# Mutating a nanobody against NusA

The surface covered by this nanobody was a stretch of β-strand, flanked by loops and helices, on the probable transcription termination protein NusA from Nitrososphaerota. All structures and binding effects described here were computed, and none was measured.

Target sequence: MTDEEIKLTEREMRLVSLFQSYTGATVLDCLADDDQIVFLVREGEFGRAIGKKGVKIQELSNLLKKRLKVVEYCGDAASFLSNAVKPAKAREVKIVPGKDGQLTAIIRVDPEDKAMVIGRGGRNVGIVRRMAKRHFKIERVVIE

Starting nanobody: EVQLVESGGGLVQAGGSLRLSCVASGITVSRNNMAWYRQPPGNERDWVATIVGRLINYADSVKGRFTVSRDNAKNTLYLQMNSLEPEDTATYYCWDVTNQIWGQGTLVTVSS

Co-folded model of the target and the binder:
């Protein structure tokens, strides 16, 4: 089996370098948009990445003038997707083929969390979708 | 080169059981997204089950009767089919969703 190599932009590489230096956590992927930066960290390193009471992430967020999110990698796709929607709780994860044979992940969350998980203009779920495609070849993500 | 070879098909009476195997080479079954499909005679391929890591999802028509498992040491995906009905008659295919590679198929015929 071959793990696929993740290619980062020059900007993303600089963000990763800063994050790793500051936190001591290993970053496997970095996805940024205008509003936020998401760091995918190695399994077992979530606490190291965010620091006690989230202080490390808060300090970096202030420095970068961006909202930061840390997602813990897991080799199991359902567990990974559950991590990606935190702090919402994934009540159920299903992965089924769509019409074109490509996979769709369906993540059920509590109704009161749905808007937060999707995000304004779908930006939060869009990042989850990009990670799912990149790391698990899951083409679509739907929040229910 | 990725190859998927299904086996274990045959003729079985309604109510019977059969276990299909999909032996993979060129990939690791536990790391790829996999699926079982079936093609009834003269019809399109229908989805049966999707296997992504430890998560397995089944089509409603087979839920409760069919079970997917795998043996990582043998790089093999299994489909245990219980309480077979004539409507389950089809060629069964293993599908590597990640690489979009089909196996050759194995024919299951369920007689009444």
């Amino acid at each position: 089996m071959t793990d696929e190599e993740i290619k980062l932009t020059e900007r993303e590489m600089r963000l990763v370098s800063l994050f790793q230096s500051y936190t001591g956590a290993t970053v496997l992927d970095c996805l940024a948009d205008d509003d936020q930066i998401v760091f995918l960290v190695r399994e077992g390193e979530f606490g190291r990445a965010i620091g006690k009471k989230g202080v490390k992430i808060q300090e970096l967020s202030n420095l970068l003038k961006k909202r930061l999110k840390v997602v813990e990698y897991c080799g199991d796709a359902a567990s990974f997707l559950s991590n990606a929607v935190k702090p919402a709780k994934a009540r159920e994860v299903k992965i089924v083929p769509g019409k074109d044979g490509q996979l769709t992940a369906i993540i059920r969350v509590d109704p009161e969390d749905k808007a937060m998980v999707i995000g304004r203009g779908g930006r939060n779920v869009g990042i989850v979708r990009r990670m799912a495609k990149r790391h698990f070849k899951i083409e679509r993500v739907v929040i229910e | 080169e990725v190859q998927l070879v299904e086996s274990g098909g045959g003729l079985v009476q309604a109510g019977g059981s059969l276990r299909l195997s999909c032996v993979a080479s060129g990939i690791t079954v536990s790391r790829n997204n996999m699926a079982w499909y079936r093609q009834p005679p003269g019809n399109e391929r229908d989805w049966v089950a999707t296997i992504v890591g430890r998560l397995i999802n089944y089509a409603d028509s087979v839920k409760g009767r069919f079970t997917v498992s795998r043996d990582n040491a043998k790089n093999t995906l299994y489909l245990q089919m219980n309480s077979l009905e004539p409507e389950d008659t089809a060629t069964y295919y293993c599908w590597d969703v990640t690489n979009q590679i089909w196996g050759q198929g194995t024919l299951v015929t369920v007689s009444s």

Residues are numbered sequentially along each chain, not by an antibody scheme. At the start, the nanobody's CDR2 and framework residue W47 lay along target strand residues V93 to P97, with CDR2 also reaching target D76 and A78. CDR1 and CDR3 met at target L103. Each mutant was made from the running best and compared with it.

## N33H

Carrying N33H, the binder was predicted to attach less firmly. In CDR1, N33 had rested against target L103 and hydrogen-bonded to the backbone of target F136. The mutant could not be placed reliably, so whether histidine kept those contacts was unclear. Asparagine stayed.

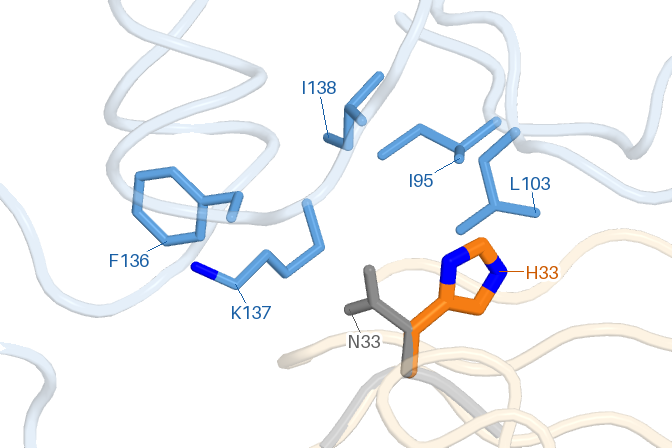
N33H laid onto the earlier pose near target L103 and F136, with the old side chain gray, the new one orange and target residues blue. Only one of the repeated predictions is pictured each time, with dashes for its possible hydrogen bonds; the text goes by what most predictions agree on, which may be fewer bonds.

## T98Q

Predicted engagement of the target by the T98Q variant waned. T98, in CDR3, had only grazed target K137, and the longer glutamine gave no dependable model of the complex. So faint a contact did not explain the loss, and threonine was kept.

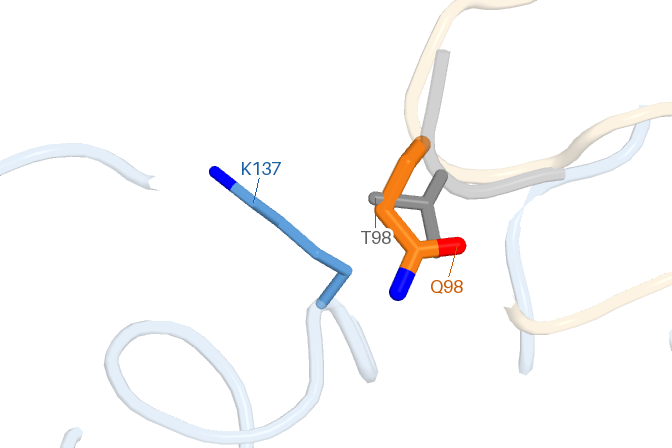
T98Q beside target K137.

## N57H

The short version for N57H: likely worse binding. N57 in CDR2 had lain against target K94 and hydrogen-bonded to the backbone of target I95. With histidine, the binder found no convincing placement. A ring may have been unable to reproduce the amide's bonding geometry, and N57 remained.

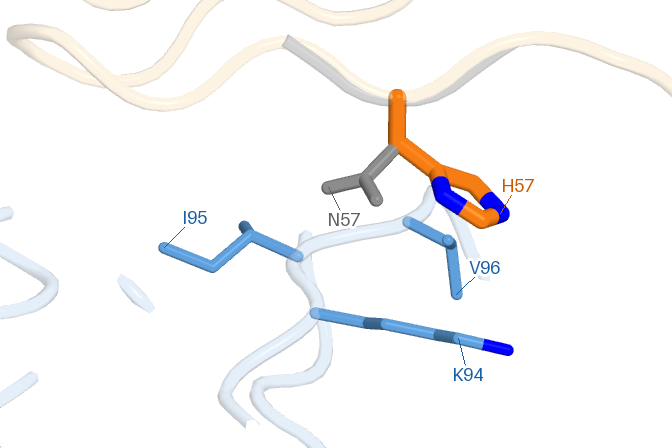
N57H laid onto the earlier pose beside target K94, I95 and V96.

## L55N

With L55N, the binder was expected to hold the target more firmly. The CDR2 leucine had touched target A78, V93 and I95, whereas asparagine packed only against I95. That loss of packing did not account for the gain, although a polar amide might suit a place beside exposed strand backbone. L55N entered the running best.

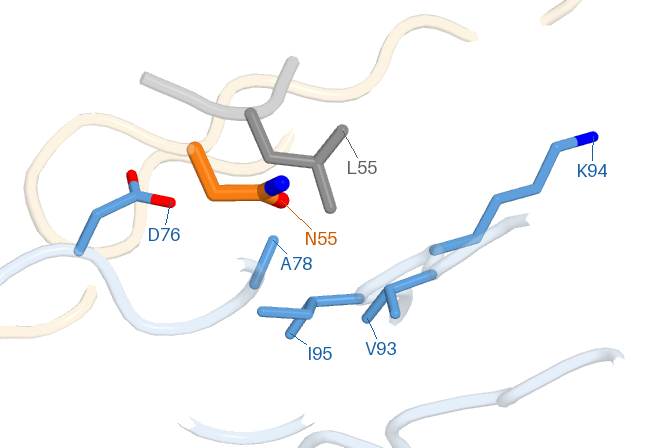
L55N near target A78, V93 and I95.

## Q100S

Modelled engagement fell sharply in the Q100S variant. The binder's Q100, in CDR3, had just brushed the target loop of D100, G101 and Q102, and serine left the binding position unresolved. Such light contacts offered little explanation for so large a drop. Glutamine was retained.

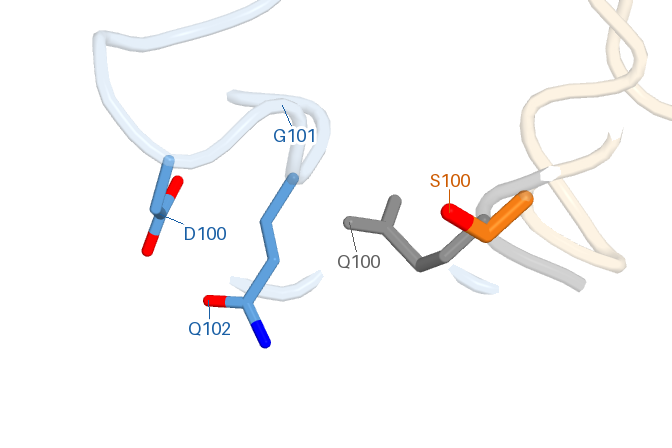
Binder mutation Q100S beside target D100, G101 and Q102.

## V97F

The forecast for V97F: much better binding. In CDR3, valine had reached only target L103. Phenylalanine spanned both L103 and target P97, and binder V52 also gained contact with L103. The broad aromatic ring probably covered a nonpolar patch that valine had left partly open. V97F was carried forward alongside L55N.

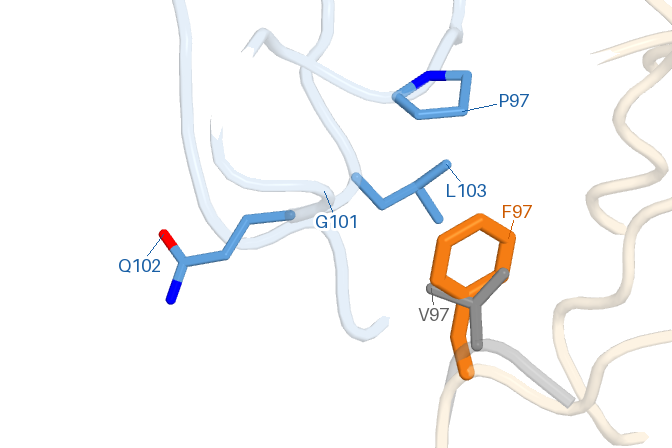
Binder mutation V97F against target P97 and L103.

## F97L

Carrying F97L, the binder was predicted to attach far less firmly. The ring that had bridged target P97 and L103 became a branched aliphatic chain, and no trustworthy complex emerged. Hydrophobicity alone was apparently not enough, which pointed to the size or flatness of the ring. F97 stayed.

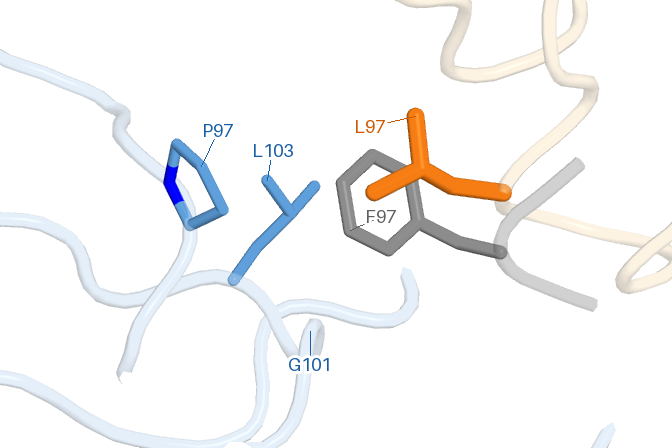
Binder mutation F97L near target P97 and L103.

## N57R

Computed engagement by the N57R variant dropped steeply. In the running best, N57 fitted against target K94 and V96 while bonding to the I95 backbone. The arginine mutant had no well-defined pose. Its long side chain probably could not make the same short-range bond, and it would have brought a positive charge near K94. It was discarded.

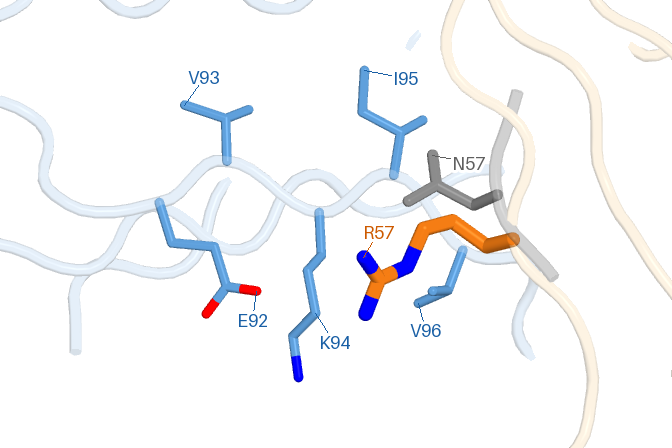
N57R beside target K94, I95 and V96.

## N33K

In brief, N33K likely meant much worse binding. Lysine replaced the asparagine that touched target L103 and bonded to the F136 backbone, and the binder could no longer be positioned with confidence. A flexible, charged chain may have been a poor match between nonpolar L103 and positive target K137. N33 was kept.

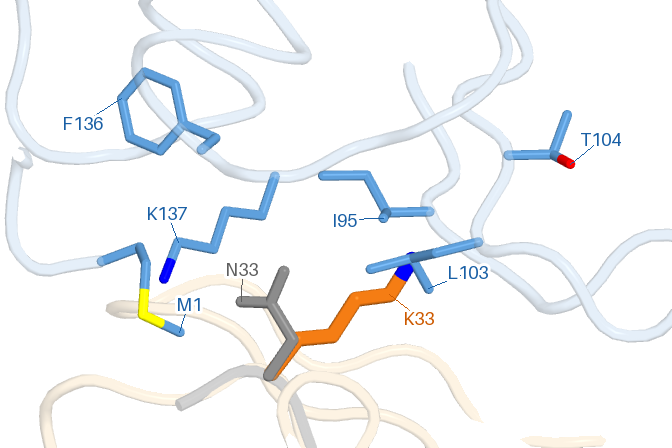
N33K laid onto the earlier pose near target L103, F136 and K137.

## T50I

With T50I, the binder was expected to grip less firmly. T50, in CDR2, had hydrogen-bonded to the backbone of target I95 and packed against target P97. Isoleucine touched both residues but had no hydroxyl to make the bond.

Neighboring contacts shifted too. Binder V52 traded target L103 for F136, and R54 reached target G75, while N55 lost its packing on target I95 and N57 its packing on target V96. The new nonpolar contacts apparently did not repay these losses, so threonine remained.

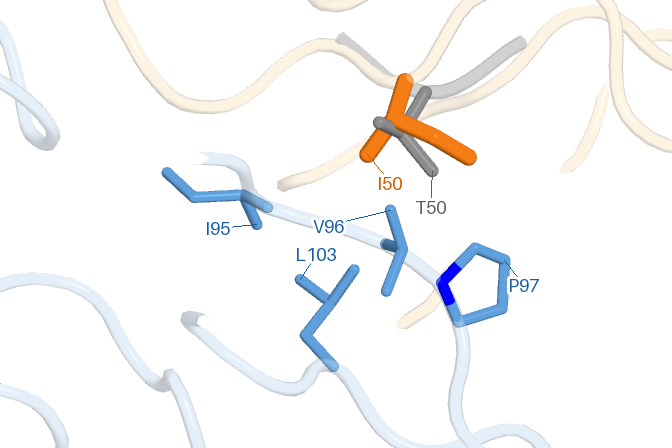
T50I against target I95 and P97.

## T50Y

Predicted engagement weakened greatly with T50Y. Tyrosine yielded no credible arrangement of the two proteins. It has a hydroxyl, as threonine does, but at the far end of a large ring, probably ill placed for the target I95 backbone and crowded beside target P97. The running best was unchanged.

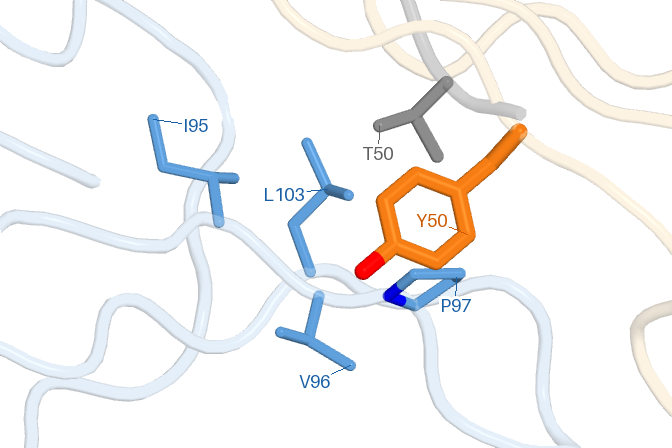
T50Y near target I95, V96 and P97.

## R31N

The short version for R31N: likely better binding. Neither arginine nor asparagine at this CDR1 position made a lasting contact with the target, so the contacts did not explain the gain. An effect on loop shape or overall charge was possible. R31N joined L55N and V97F in the running best.

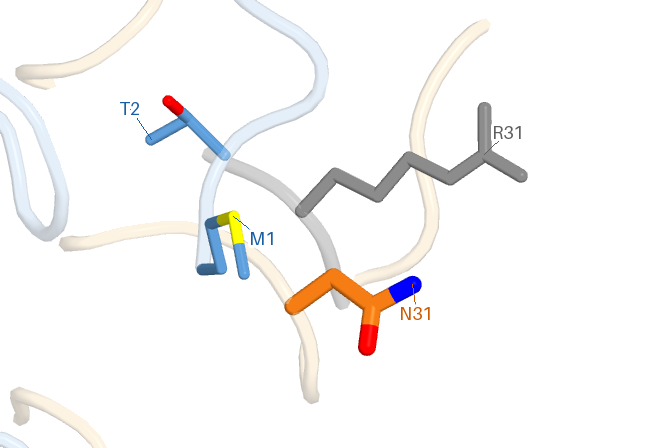
R31N with target M1 and T2.

## N33H on the R31N/L55N/V97F background

Carrying N33H, this binder was predicted to attach about as firmly as the running best. Histidine, like asparagine, packed against target L103 and hydrogen-bonded to the F136 backbone. The same mutation had hurt the starting design, so tolerance for it seemed to depend on the rest of the binder. With no gain, N33 stayed.

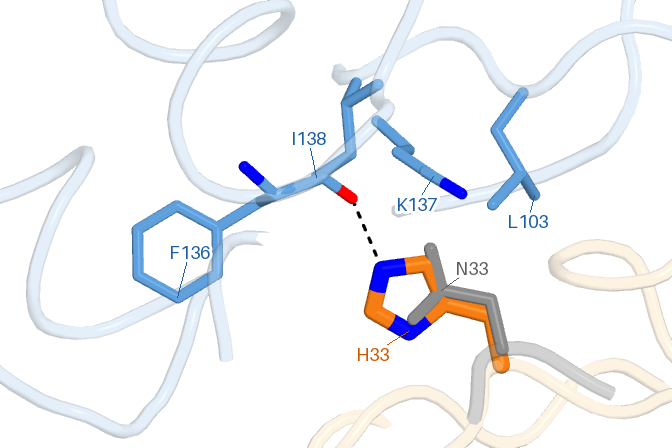
N33H beside target L103 and F136.

## T98Q on the R31N/L55N/V97F background

Modelled engagement by the T98Q variant persisted essentially unchanged. Binder T98 now packed against target K137, and glutamine did likewise, although binder F97 lost its contact with target P97. Either neutral polar residue apparently served here, unlike in the starting design. Threonine was retained.

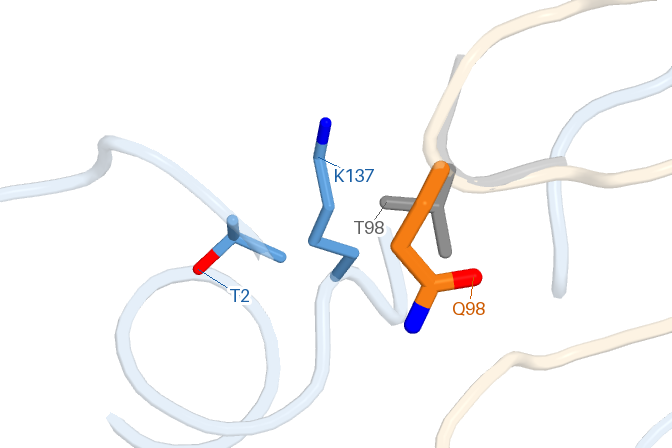
T98Q with target K137 and T2.

## G53P

The forecast for G53P: worse binding. The CDR2 glycine had scarcely met target D76. Proline packed against target F136 and made a backbone-to-backbone hydrogen bond with target A77, while binder T50 and N57 gained packing on target I95 and R54 on target G75.

However, T50 lost its bond to the I95 backbone and its contact with target P97, and R54 lost its backbone bond to D76. The rigid proline probably reshaped the loop, giving up more than it gained. Glycine stayed.

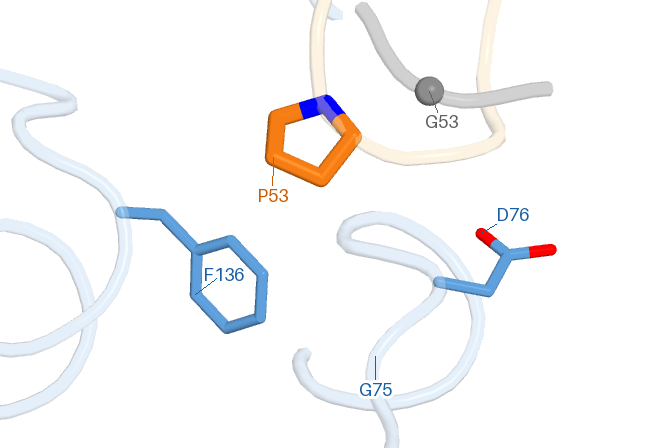
G53P near target G75, D76 and F136.

## N57G

With N57G, the binder was expected to hold far less firmly. Glycine removed the side chain that had lain against target K94 and V96 and bonded to the I95 backbone, and no stable placement was predicted. Since both larger and smaller replacements had fared badly, asparagine's particular length and polarity seemed to matter. N57 remained.

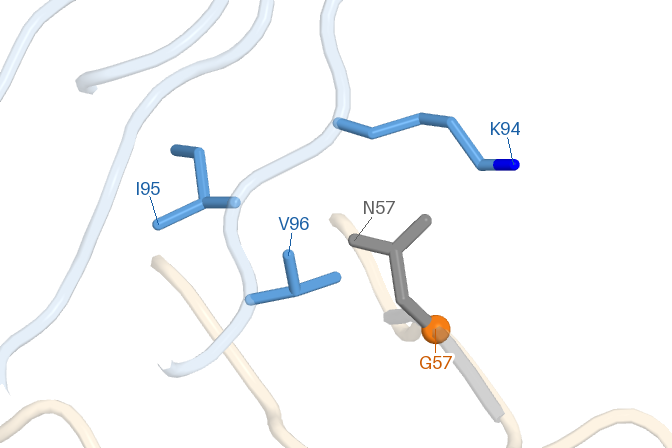
N57G laid onto the earlier pose beside target K94, I95 and V96.

## F97P

Computed engagement by the F97P variant declined sharply. The binder's new proline still touched target L103 but no longer reached target P97. In CDR2, T50 also lost contact with that target proline, and both T50 and N55 lost hydrogen bonds to the target I95 backbone. This suggested that the aromatic ring had helped seat CDR2 on the strand. F97 was kept.

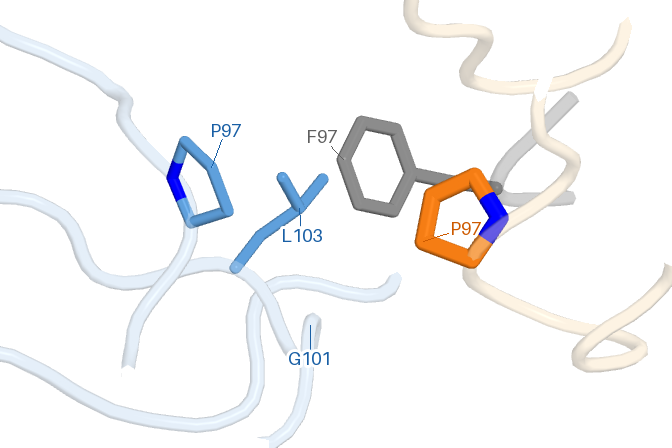
Binder mutation F97P near target P97 and L103.

## T50M

In brief, T50M likely meant much worse binding. Methionine left the complex without a reliable model. It lacked the hydroxyl that had bonded to the target I95 backbone, and its length may have crowded target P97. As with isoleucine and tyrosine, a larger residue seemed a poor substitute for a small polar one. T50 stayed.

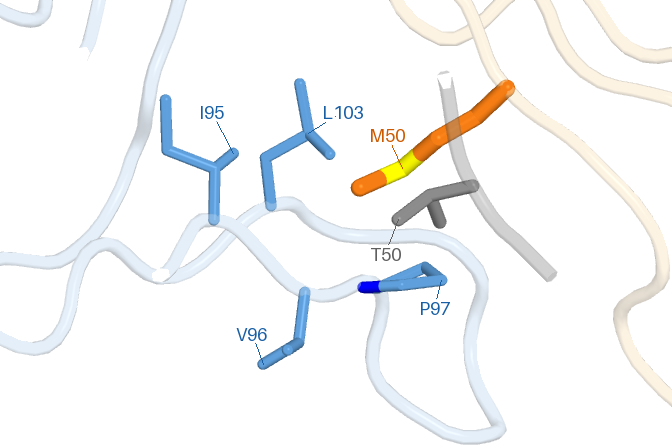
T50M near target I95, V96 and P97.

## The overall best design

The best design was R31N/L55N/V97F. It was predicted to bind far better than the start, and its interface was modelled with confidence.

Final nanobody: EVQLVESGGGLVQAGGSLRLSCVASGITVSNNNMAWYRQPPGNERDWVATIVGRNINYADSVKGRFTVSRDNAKNTLYLQMNSLEPEDTATYYCWDFTNQIWGQGTLVTVSS

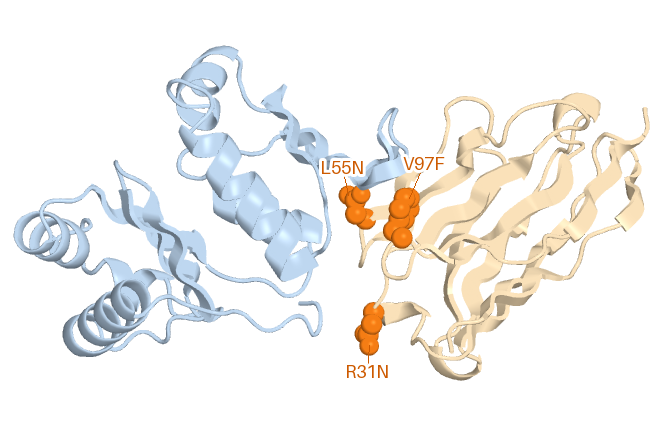
The whole final complex, with the target pale blue, the binder pale orange and the side chains that differ from the start as orange spheres.

## What this target wanted from a binder

The predictions favored small polar side chains along the target's exposed strand. In the final model, binder T50, N55 and N57 each hydrogen-bonded to the backbone of target I95, and N55 also bonded to the V93 backbone and touched A78. Every replacement tried at binder positions 50 and 57 lowered predicted binding.

Over target P97 and L103, the predictions favored an aromatic ring at binder position 97, where valine, leucine and proline all did much worse. Binder W47 and V52, which were never varied, added nonpolar packing along the strand. Position 33 suited a compact hydrogen-bonding residue facing the target F136 backbone: asparagine or, in the improved background, histidine. That background also accepted threonine or glutamine at position 98, against target K137.

The models argued against long positive side chains at binder positions 33 and 57, bulk at 50, and proline at 53, where glycine was compatible with R54's backbone bond to target D76. They also preferred N31 to arginine and Q100 to serine in the binder, for reasons the contacts did not reveal.